# Exploring an antibody interface with CheW

The target is the chemotaxis protein CheW from Lactobacillaceae: MGQYVVFKSHKQVFALPVEMVKRVIETEKFISLPEVPDYVLGVYEYQEQMLPIVDLSKRLYGELSPATLDSKVILAHWSERTMGIFVEEIVGIMSLTETDYEKELDRSSLKRPYISQFLKMGDEVVIELNLDYLFNSSQEEEIISSVDSITENSEKEENTDDAAEH

The starting binder is an antibody Fv with heavy and light chains: VH: QVQLQQSGAELVKPGASVKISCKASGYTFTDNDMNWVKQRPGKGLEWIGQINPKNGNTNYNGKFKGKATLTADKSSSTAYMQFSSLTSEDSAVYFCARTGELNWEFLEYWGQGTTLTVSS VL: DIQMTQTTSSLSASLGDRVSISCRASQDIGSFFNWYQQKPDGTVKLLIHYAKLLQSGVPSRFSGSGFGTDYSLTITNLEQEDIATYFCQQFDYSPFTFGAGTKLEIK

A model of the two together, with the target as the first chain:
């Protein structure tokens, strides 16, 4: 049994271990990027770093999340950085137990690389999301390069003598 | 059912060009990248590159840049690979292969292969 | 480019045997690793993706293991239809390179 942040995306209930989550924020105001994958909504400034924001529904299901009053961004650990995950709703922080629901389904459409395990919340099955499998190194480099490009342009507008790289 | 139907065998002379097709059915063609793979006897498999049919963006193995050109036609749900300046080293079987759901990068479905023979 | 090494080019086994096929990456690729089967007629299919996840329709006698640089494919209760060449592939970093293949034969 562990503690999880429980949330919804595309009519599915997901969980992340609380130790993977830095913060939950409520903004849809992101700095747009012109040359990024369509699941990258933009960047958000957090603690002097620009963070990529990924639409979970678009990444996992190919459909953009609707922006509603319930929409949230989960700032989570990703590799050696932080990533924001745009989700449709936060259910809460809960203690959940593992389940062997995978044995009952035994179908390829439900065996996905982003599933760490299945958890049980009452009568509902919850998917523990594995962020390490959302992107390979090439995709990670593409995202990071886009984020660093925005940071570099911002610094040039404020300081003409700044030669630092990000 | 997802199916990738490739065009038939080609016999061509050195220096010629050829265009191999891969017709997709059973899914929305623009939802997945199409990949191309070369297989010469005894050489195993080589990844040539991929194309995003939605916008035409390509990513090539540097070994095949300038040799292969990937295109896609949304209206016919067909991906194409064109070679130019063919040599005997280009004699191989060529496969198209589709990514997994939502563009996961593993090659979930494969075409039957197209044999290209470059002979003087 | 990431090199994928299958040191065994050919493997002979008997029906009903347990066999393992190895593949090594030249650098850490985590779980971004696949196994493919090519039948004698030339057809290719995905067996295992993300090192351990069995593709739909693949018999449970196939399994994958490994993480980082060392991976293996295990086939139990070897059947006649398992005569094929098995290729590993990394998909962590472009170009997405393959191993040279391991041909499985029945003795």
């Amino acid at each position: 049994m562990g503690q999880y942040v429980v949330f919804k995306s595309h009519k599915q209930v997901f969980a992340l271990p609380v130790e993977m989550v830095k913060r939950v924020i409520e903004t849809e105001k992101f700095i747009s990027l012109p040359e990024v994958p369509d699941y990258v909504l933009g960047v958000y400034e957090y603690q002097e770093q620009m963070l990529p924001i990924v639409d979970l529904s678009k990444r996992l299901y190919g459909e953009l999340s609707p922006a509603t009053l319930d929409s949230k961004v989960i700032l989570a650990h990703w590799s050696e950085r932080t990533m924001g995950i745009f989700v449709e709703e936060i259910v809460g922080i809960m203690s959940l137990t593992e389940t062997d629901y995978e044995k009952e389904l035994d179908r390829s459409s439900l065996k996905r690389p982003y599933i760490s395990q299945f958890l049980k919340m009452g009568d509902e099955v919850v998917i523990e999301l594995n962020l390490d499998y959302l992107f390979n190194s090439s995709q990670e480099e593409e995202i990071i390069s886009s984020v660093d490009s925005i940071t570099e342009n911002s610094e040039k507008e404020e300081n003409t003598d700044d030669a630092a790289e990000h | 059912q997802v199916q990738l139907q490739q065009s038939g065998a080609e016999l061509v002379k050195p220096g010629a060009s050829v265009k191999i097709s891969c017709k997709a059915s059973g899914y929305t063609f623009t939802d997945n990248d199409m990949n191309w793979v070369k297989q010469r006897p005894g050489k195993g498999l080589e990844w040539i590159g991929q194309i995003n049919p939605k916008n035409g963006n390509t990513n090539y193995n540097g070994k095949f840049k300038g040799k292969a050109t990937l295109t896609a036609d949304k209206s016919s749900s067909t991906a194409y690979m064109q070679f130019s300046s063919l040599t005997s080293e280009d004699s191989a079987v060529y496969f198209c292969a589709r990514t997994g759901e939502l563009n996961w990068e593993f090659l979930e479905y494969w075409g039957q292969g197209t044999t290209l023979t470059v002979s003087s | 480019d990431i090199q994928m090494t299958q040191t065994t080019s050919s493997l002979s086994a008997s029906l009903g045997d347990r066999v393992s096929i190895s593949c090594r990456a030249s650098q850490d690729i985590g779980s971004f690793f696949n196994w493919y089967q090519q039948k004698p007629d030339g057809t290719v299919k995905l067996l295992i993706h993300y090192a351990k996840l069995l593709q739909s329709g693949v018999p449970s006698r196939f399994s994958g293991s490994g993480f980082g640089t060392d991976y293996s494919l295990t086939i139990t209760n070897l059947e006649q239809e398992d005569i094929a060449t098995y290729f590993c592939q990394q998909f962590d970093y472009s170009p997405f390179t393959f191993g040279a293949g391991t041909k499985l034969e029945i003795k």

The site combines helical target residues (Lys58 to Tyr61, Ser137, Ser138 and Glu141) with loop residues (Gly62, Lys111 to Tyr114, and Tyr133 to Asn136). Numbering runs sequentially along each chain, without an antibody numbering scheme.

All structures and binding outcomes here are computer predictions, not measurements. Each mutant is compared with the parent, the best design up to that point.

## 1. What does heavy L102F do in CDR-H3?

Heavy L102F brings a large predicted loss of affinity. Leucine rests against target Leu60 and Tyr61, whereas the phenylalanine mutant cannot be placed reliably. A rigid ring may be too bulky for this hydrophobic patch.

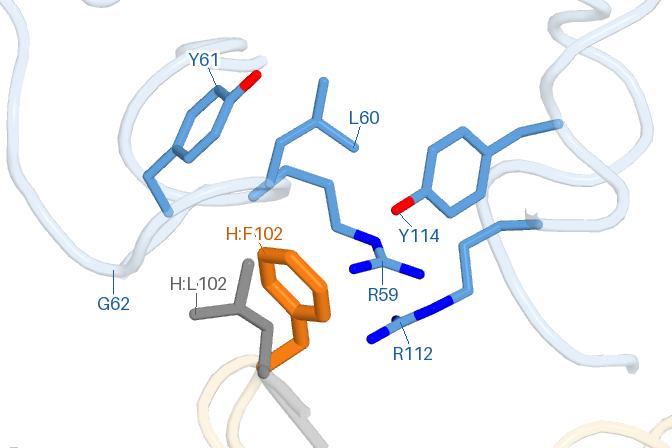
Heavy L102F near target Leu60 and Tyr61, with the old side chain in gray, the new one in orange and target residues in blue. Only one of the repeated predictions is pictured each time, with dashes for its possible hydrogen bonds; some don't hold up in repeat predictions, and the text doesn't count them.

## 2. How does heavy K54N fare in CDR-H2?

Predicted affinity is essentially unchanged with heavy K54N. Lysine only grazes target Asp38, and asparagine makes no lasting contact, so the charge probably contributes little. Light Tyr93 also loses contact with target Ser138. The parent stays.

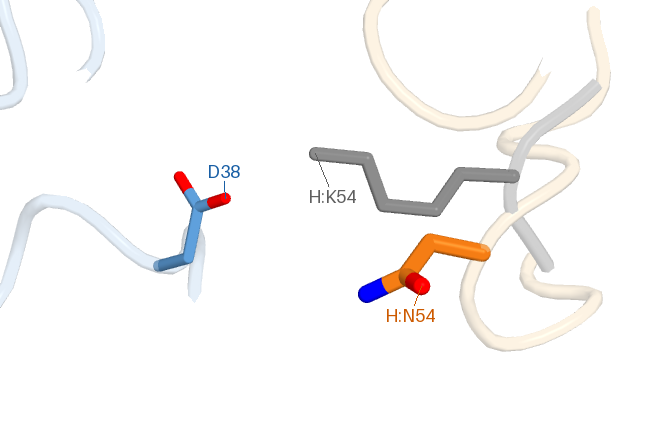
Heavy K54N beside target Asp38.

## 3. What happens with heavy E101T in CDR-H3?

Predicted affinity increases with heavy E101T, which becomes the parent. Glutamate forms a salt bridge with target Arg112, while threonine has no steady target partner. The contacts do not explain the gain, though a salt bridge does not always repay the cost of stripping water from its charges.

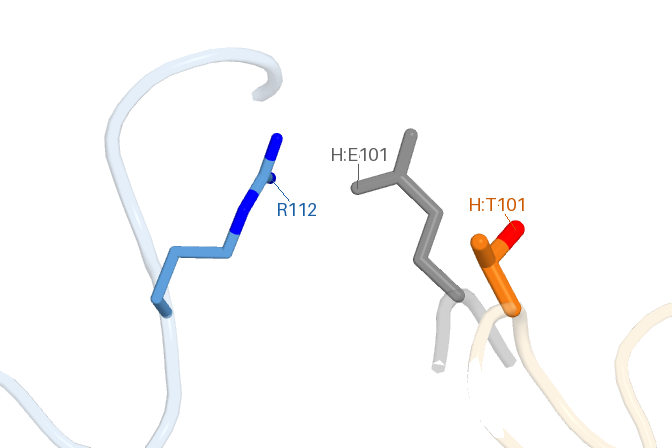
Heavy E101T beside target Arg112.

## 4. What is the effect of light G30I in CDR-L1?

Light G30I is a much poorer predicted binder. Glycine just brushes target Tyr133, and with isoleucine the binding arrangement becomes uncertain. The loop may need glycine's small size or backbone freedom.

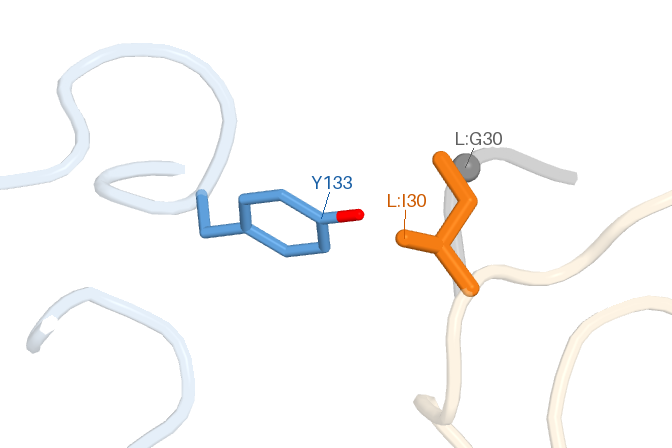
Light G30I next to target Tyr133.

## 5. How does heavy L102M compare with the parent?

Heavy L102M is expected to reduce affinity. Methionine still lies against target Leu60 and Tyr61, but light Leu53 loses its contacts with target Lys111 and Arg112. Together with the phenylalanine result, this suggests that leucine's compact, branched shape matters beyond its hydrophobicity.

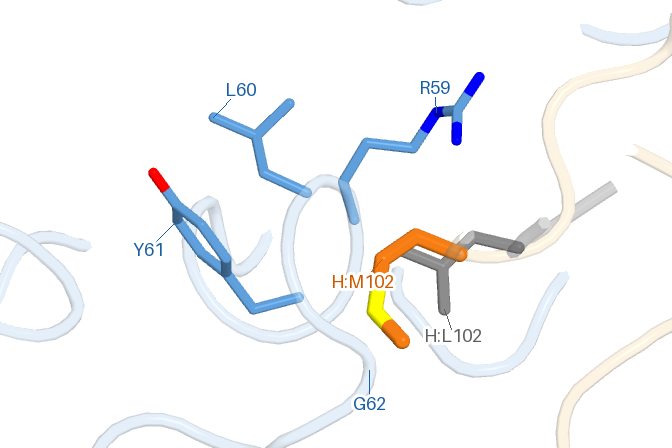
Heavy L102M with target Arg59, Leu60, Tyr61 and Gly62.

## 6. What does light D92S do in CDR-L3?

Predicted affinity is far lower with light D92S. Aspartate's backbone hydrogen-bonds to the backbone of target Ser137 and Ser138, and the residue makes further hydrogen bonds to Ser137. The serine mutant has no dependable placement, perhaps because its short, neutral side chain cannot do the carboxylate's job.

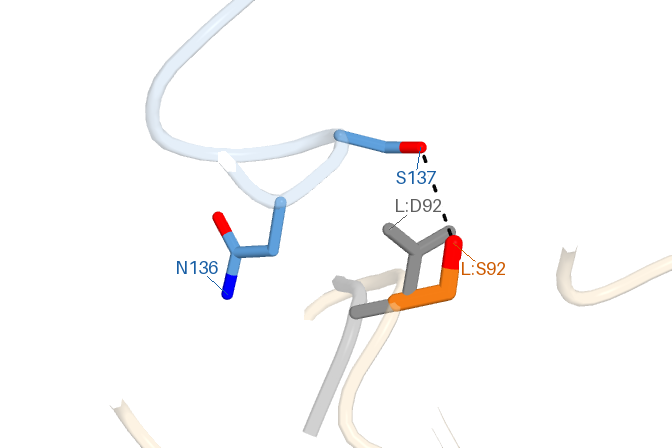
Light D92S beside target Asn136 and Ser137.

## 7. How does light D92G fare?

Light D92G causes a large predicted loss. Aspartate's hydrogen bonds with target Ser137 and Ser138 give way to an unresolved interface. Glycine and serine both retain the backbone groups, so the aspartate side chain probably secures this network.

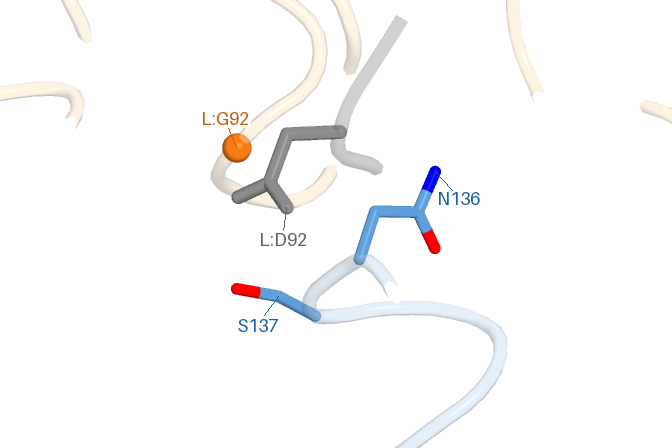
Light D92G beside target Asn136 and Ser137.

## 8. What happens with light Y93L in CDR-L3?

Light Y93L leaves predicted affinity about level, and the parent is kept. Tyrosine lies along target Ser137, Ser138 and Glu141 and hydrogen-bonds to Glu141. Leucine touches only Ser137, suggesting that the hydrogen bond is dispensable here.

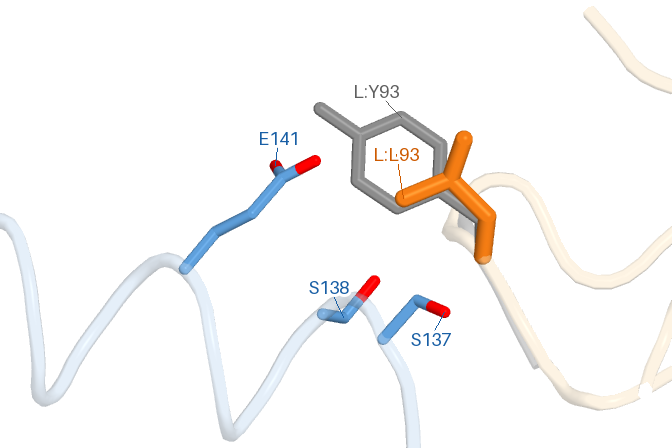
Light Y93L with target Ser137, Ser138 and Glu141.

## 9. What is the effect of light F32A in CDR-L1?

Predicted affinity decreases sharply with light F32A. Phenylalanine nestles against target Tyr133, Phe135 and Asn136, while the alanine mutant finds no convincing fit. A methyl group likely leaves too much of this aromatic patch uncovered.

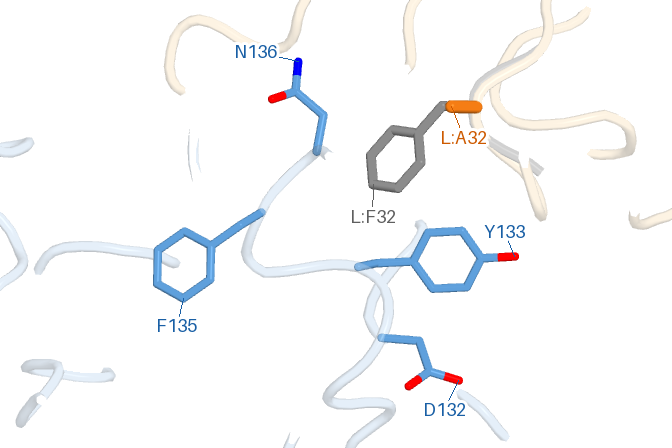
Light F32A overlaid on the parent's pose, with target Tyr133, Phe135 and Asn136.

## 10. How does light F32W compare with the parent?

Light F32W is a better predicted binder and becomes the parent, carrying heavy E101T with it. Tryptophan keeps phenylalanine's contacts with target Tyr133, Phe135 and Asn136. Heavy Leu102 now also reaches target Gly62, and heavy Trp104 gains contact with target Arg112 and Leu134. The broader ring may cover its patch more fully and help seat CDR-H3.

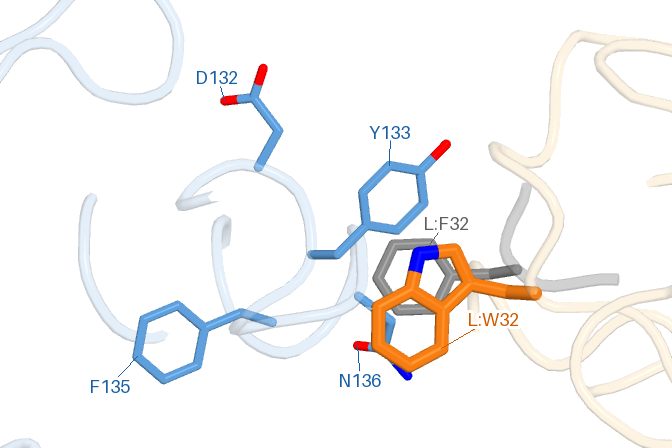
Light F32W with target Tyr133, Phe135 and Asn136.

## 11. What does heavy W104M do in CDR-H3?

Heavy W104M is expected to reduce affinity greatly. Tryptophan sits among target Arg59, Arg112, Pro113, Tyr114 and Leu134, but methionine yields no reliable complex. A thin, flexible chain probably cannot span these residues as a flat ring does.

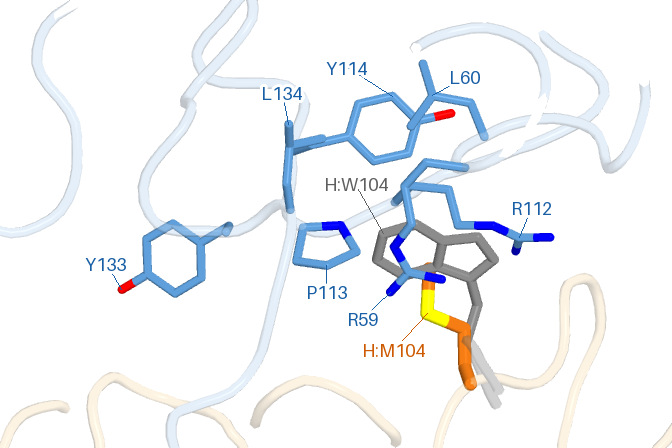
Heavy W104M overlaid on the parent's pose, among target Arg59, Arg112, Pro113, Tyr114 and Leu134.

## 12. How does light D92G fare in the current parent?

Light D92G again gives far lower predicted affinity. Aspartate still hydrogen-bonds to target Ser137 and Ser138 in this parent, and glycine again leaves the pose in doubt. Light Trp32 apparently cannot compensate.

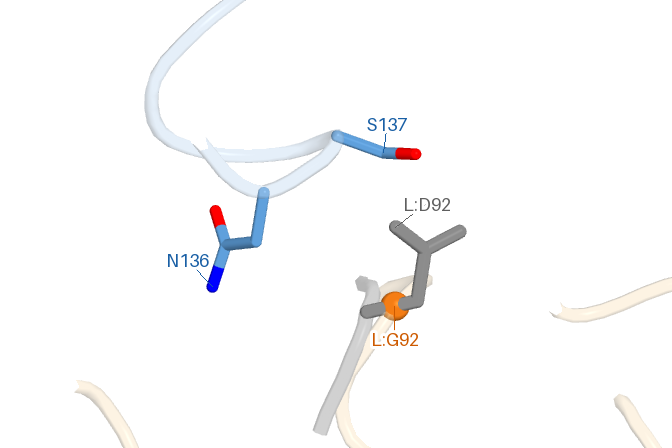
Light D92G near target Asn136 and Ser137.

## 13. What happens with heavy W104L?

The result of heavy W104L is a large predicted loss. Tryptophan's contacts around target Arg59, Pro113 and Tyr114 have no clear replacement, since the mutant cannot be positioned with confidence. As with methionine, hydrophobicity seems insufficient without the ring's size and shape.

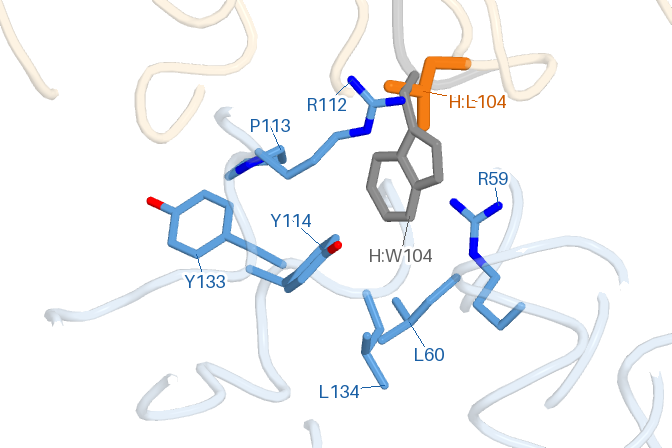
Heavy W104L overlaid on the parent's pose, among target Arg59, Arg112, Pro113, Tyr114 and Leu134.

## 14. What is the effect of light S31Q in CDR-L1?

Predicted affinity holds roughly steady with light S31Q. Serine skims target Tyr133, whereas the longer glutamine leans on it, and light Phe67 joins in. Added contact evidently need not bring a gain, and the parent remains.

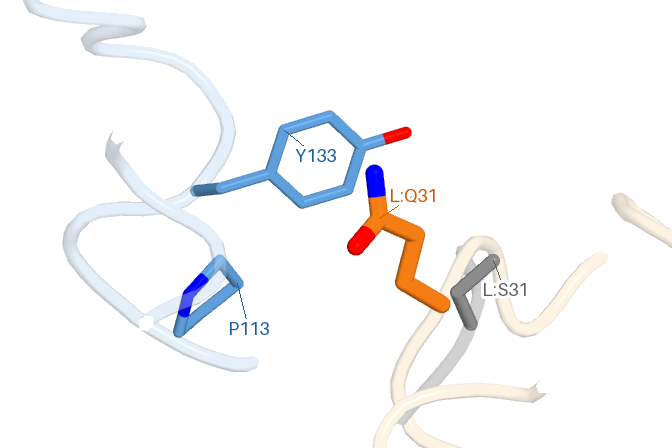
Light S31Q near target Pro113 and Tyr133.

## 15. How does light Y93Q compare with the parent?

Light Y93Q is a far poorer predicted binder. Glutamine gives up tyrosine's hold on target Glu141 and only grazes Ser137 and Ser138. Heavy Glu105 gains contact with target Asn136 and a hydrogen bond to Gln139, but heavy Leu102 loses target Gly62, and heavy Trp104 loses Pro113 and Leu134.

Leucine was tolerated here, albeit in an earlier parent, so nonpolar bulk may matter more than the hydrogen bond to Glu141.

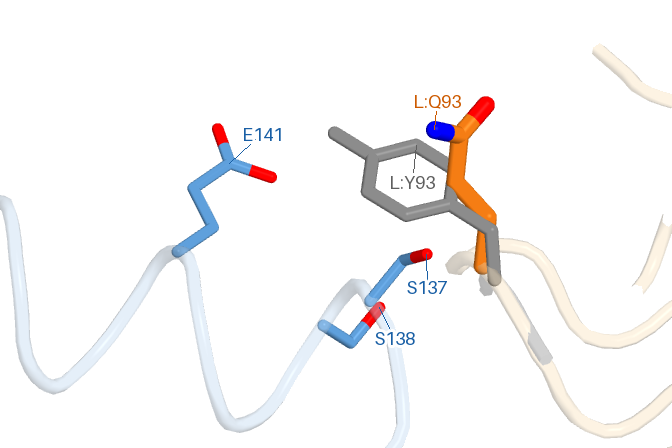
Light Y93Q with target Ser137, Ser138 and Glu141.

## 16. What does light G30Y do?

Predicted affinity decreases steeply with light G30Y. In this parent, glycine's backbone hydrogen-bonds to target Tyr133, while the tyrosine mutant has no well-defined binding mode. Like isoleucine, it may crowd the target or distort the loop.

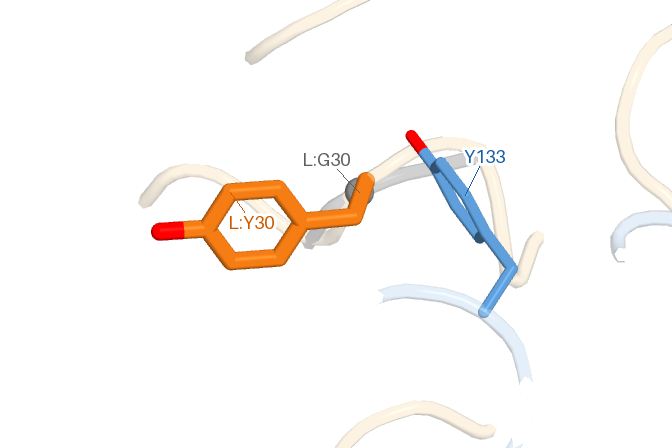
Light G30Y overlaid on the parent's pose, next to target Tyr133.

## Which design comes out best?

The best design is heavy E101T + light F32W: VH: QVQLQQSGAELVKPGASVKISCKASGYTFTDNDMNWVKQRPGKGLEWIGQINPKNGNTNYNGKFKGKATLTADKSSSTAYMQFSSLTSEDSAVYFCARTGTLNWEFLEYWGQGTTLTVSS VL: DIQMTQTTSSLSASLGDRVSISCRASQDIGSWFNWYQQKPDGTVKLLIHYAKLLQSGVPSRFSGSGFGTDYSLTITNLEQEDIATYFCQQFDYSPFTFGAGTKLEIK

Its predicted affinity is far higher than the starting design's, although the modelled interface is only moderately certain.

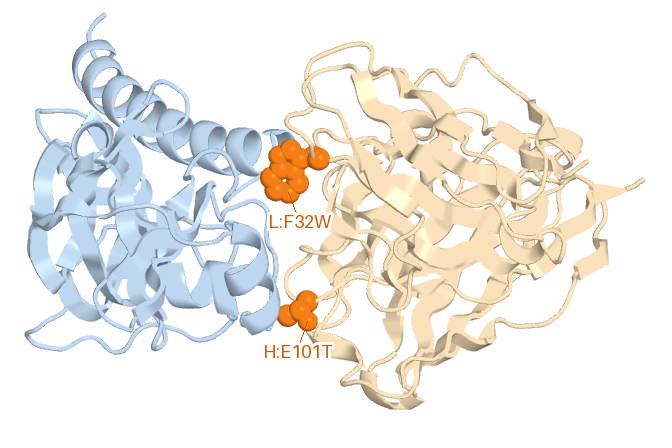
The whole final complex, with the target in pale blue, the binder in pale orange and the side chains changed from the start as orange spheres.

## What does CheW want from a binder?

The predictions favor large aromatic side chains at two positions: heavy Trp104 among target Arg59, Arg112, Pro113, Tyr114 and Leu134, and light Trp32 against target Tyr133, Phe135 and Asn136. Heavy Leu102 suits target Leu60 and Tyr61 better than methionine or phenylalanine does.

They also favor light Asp92 for hydrogen bonding to target Ser137 and Ser138, flanked by backbone hydrogen bonds from light Phe91 and Ser94. Light position 93 accepts tyrosine or leucine. At heavy 101, threonine is preferred to glutamate, and target Arg112 pairs with heavy Glu105 in the final model. Heavy 54 and light 31 tolerate the polar replacements tried.

On these predictions, a design should avoid shrinking either tryptophan, replacing light Asp92 with serine or glycine, putting glutamine at light 93, or adding bulk at light Gly30.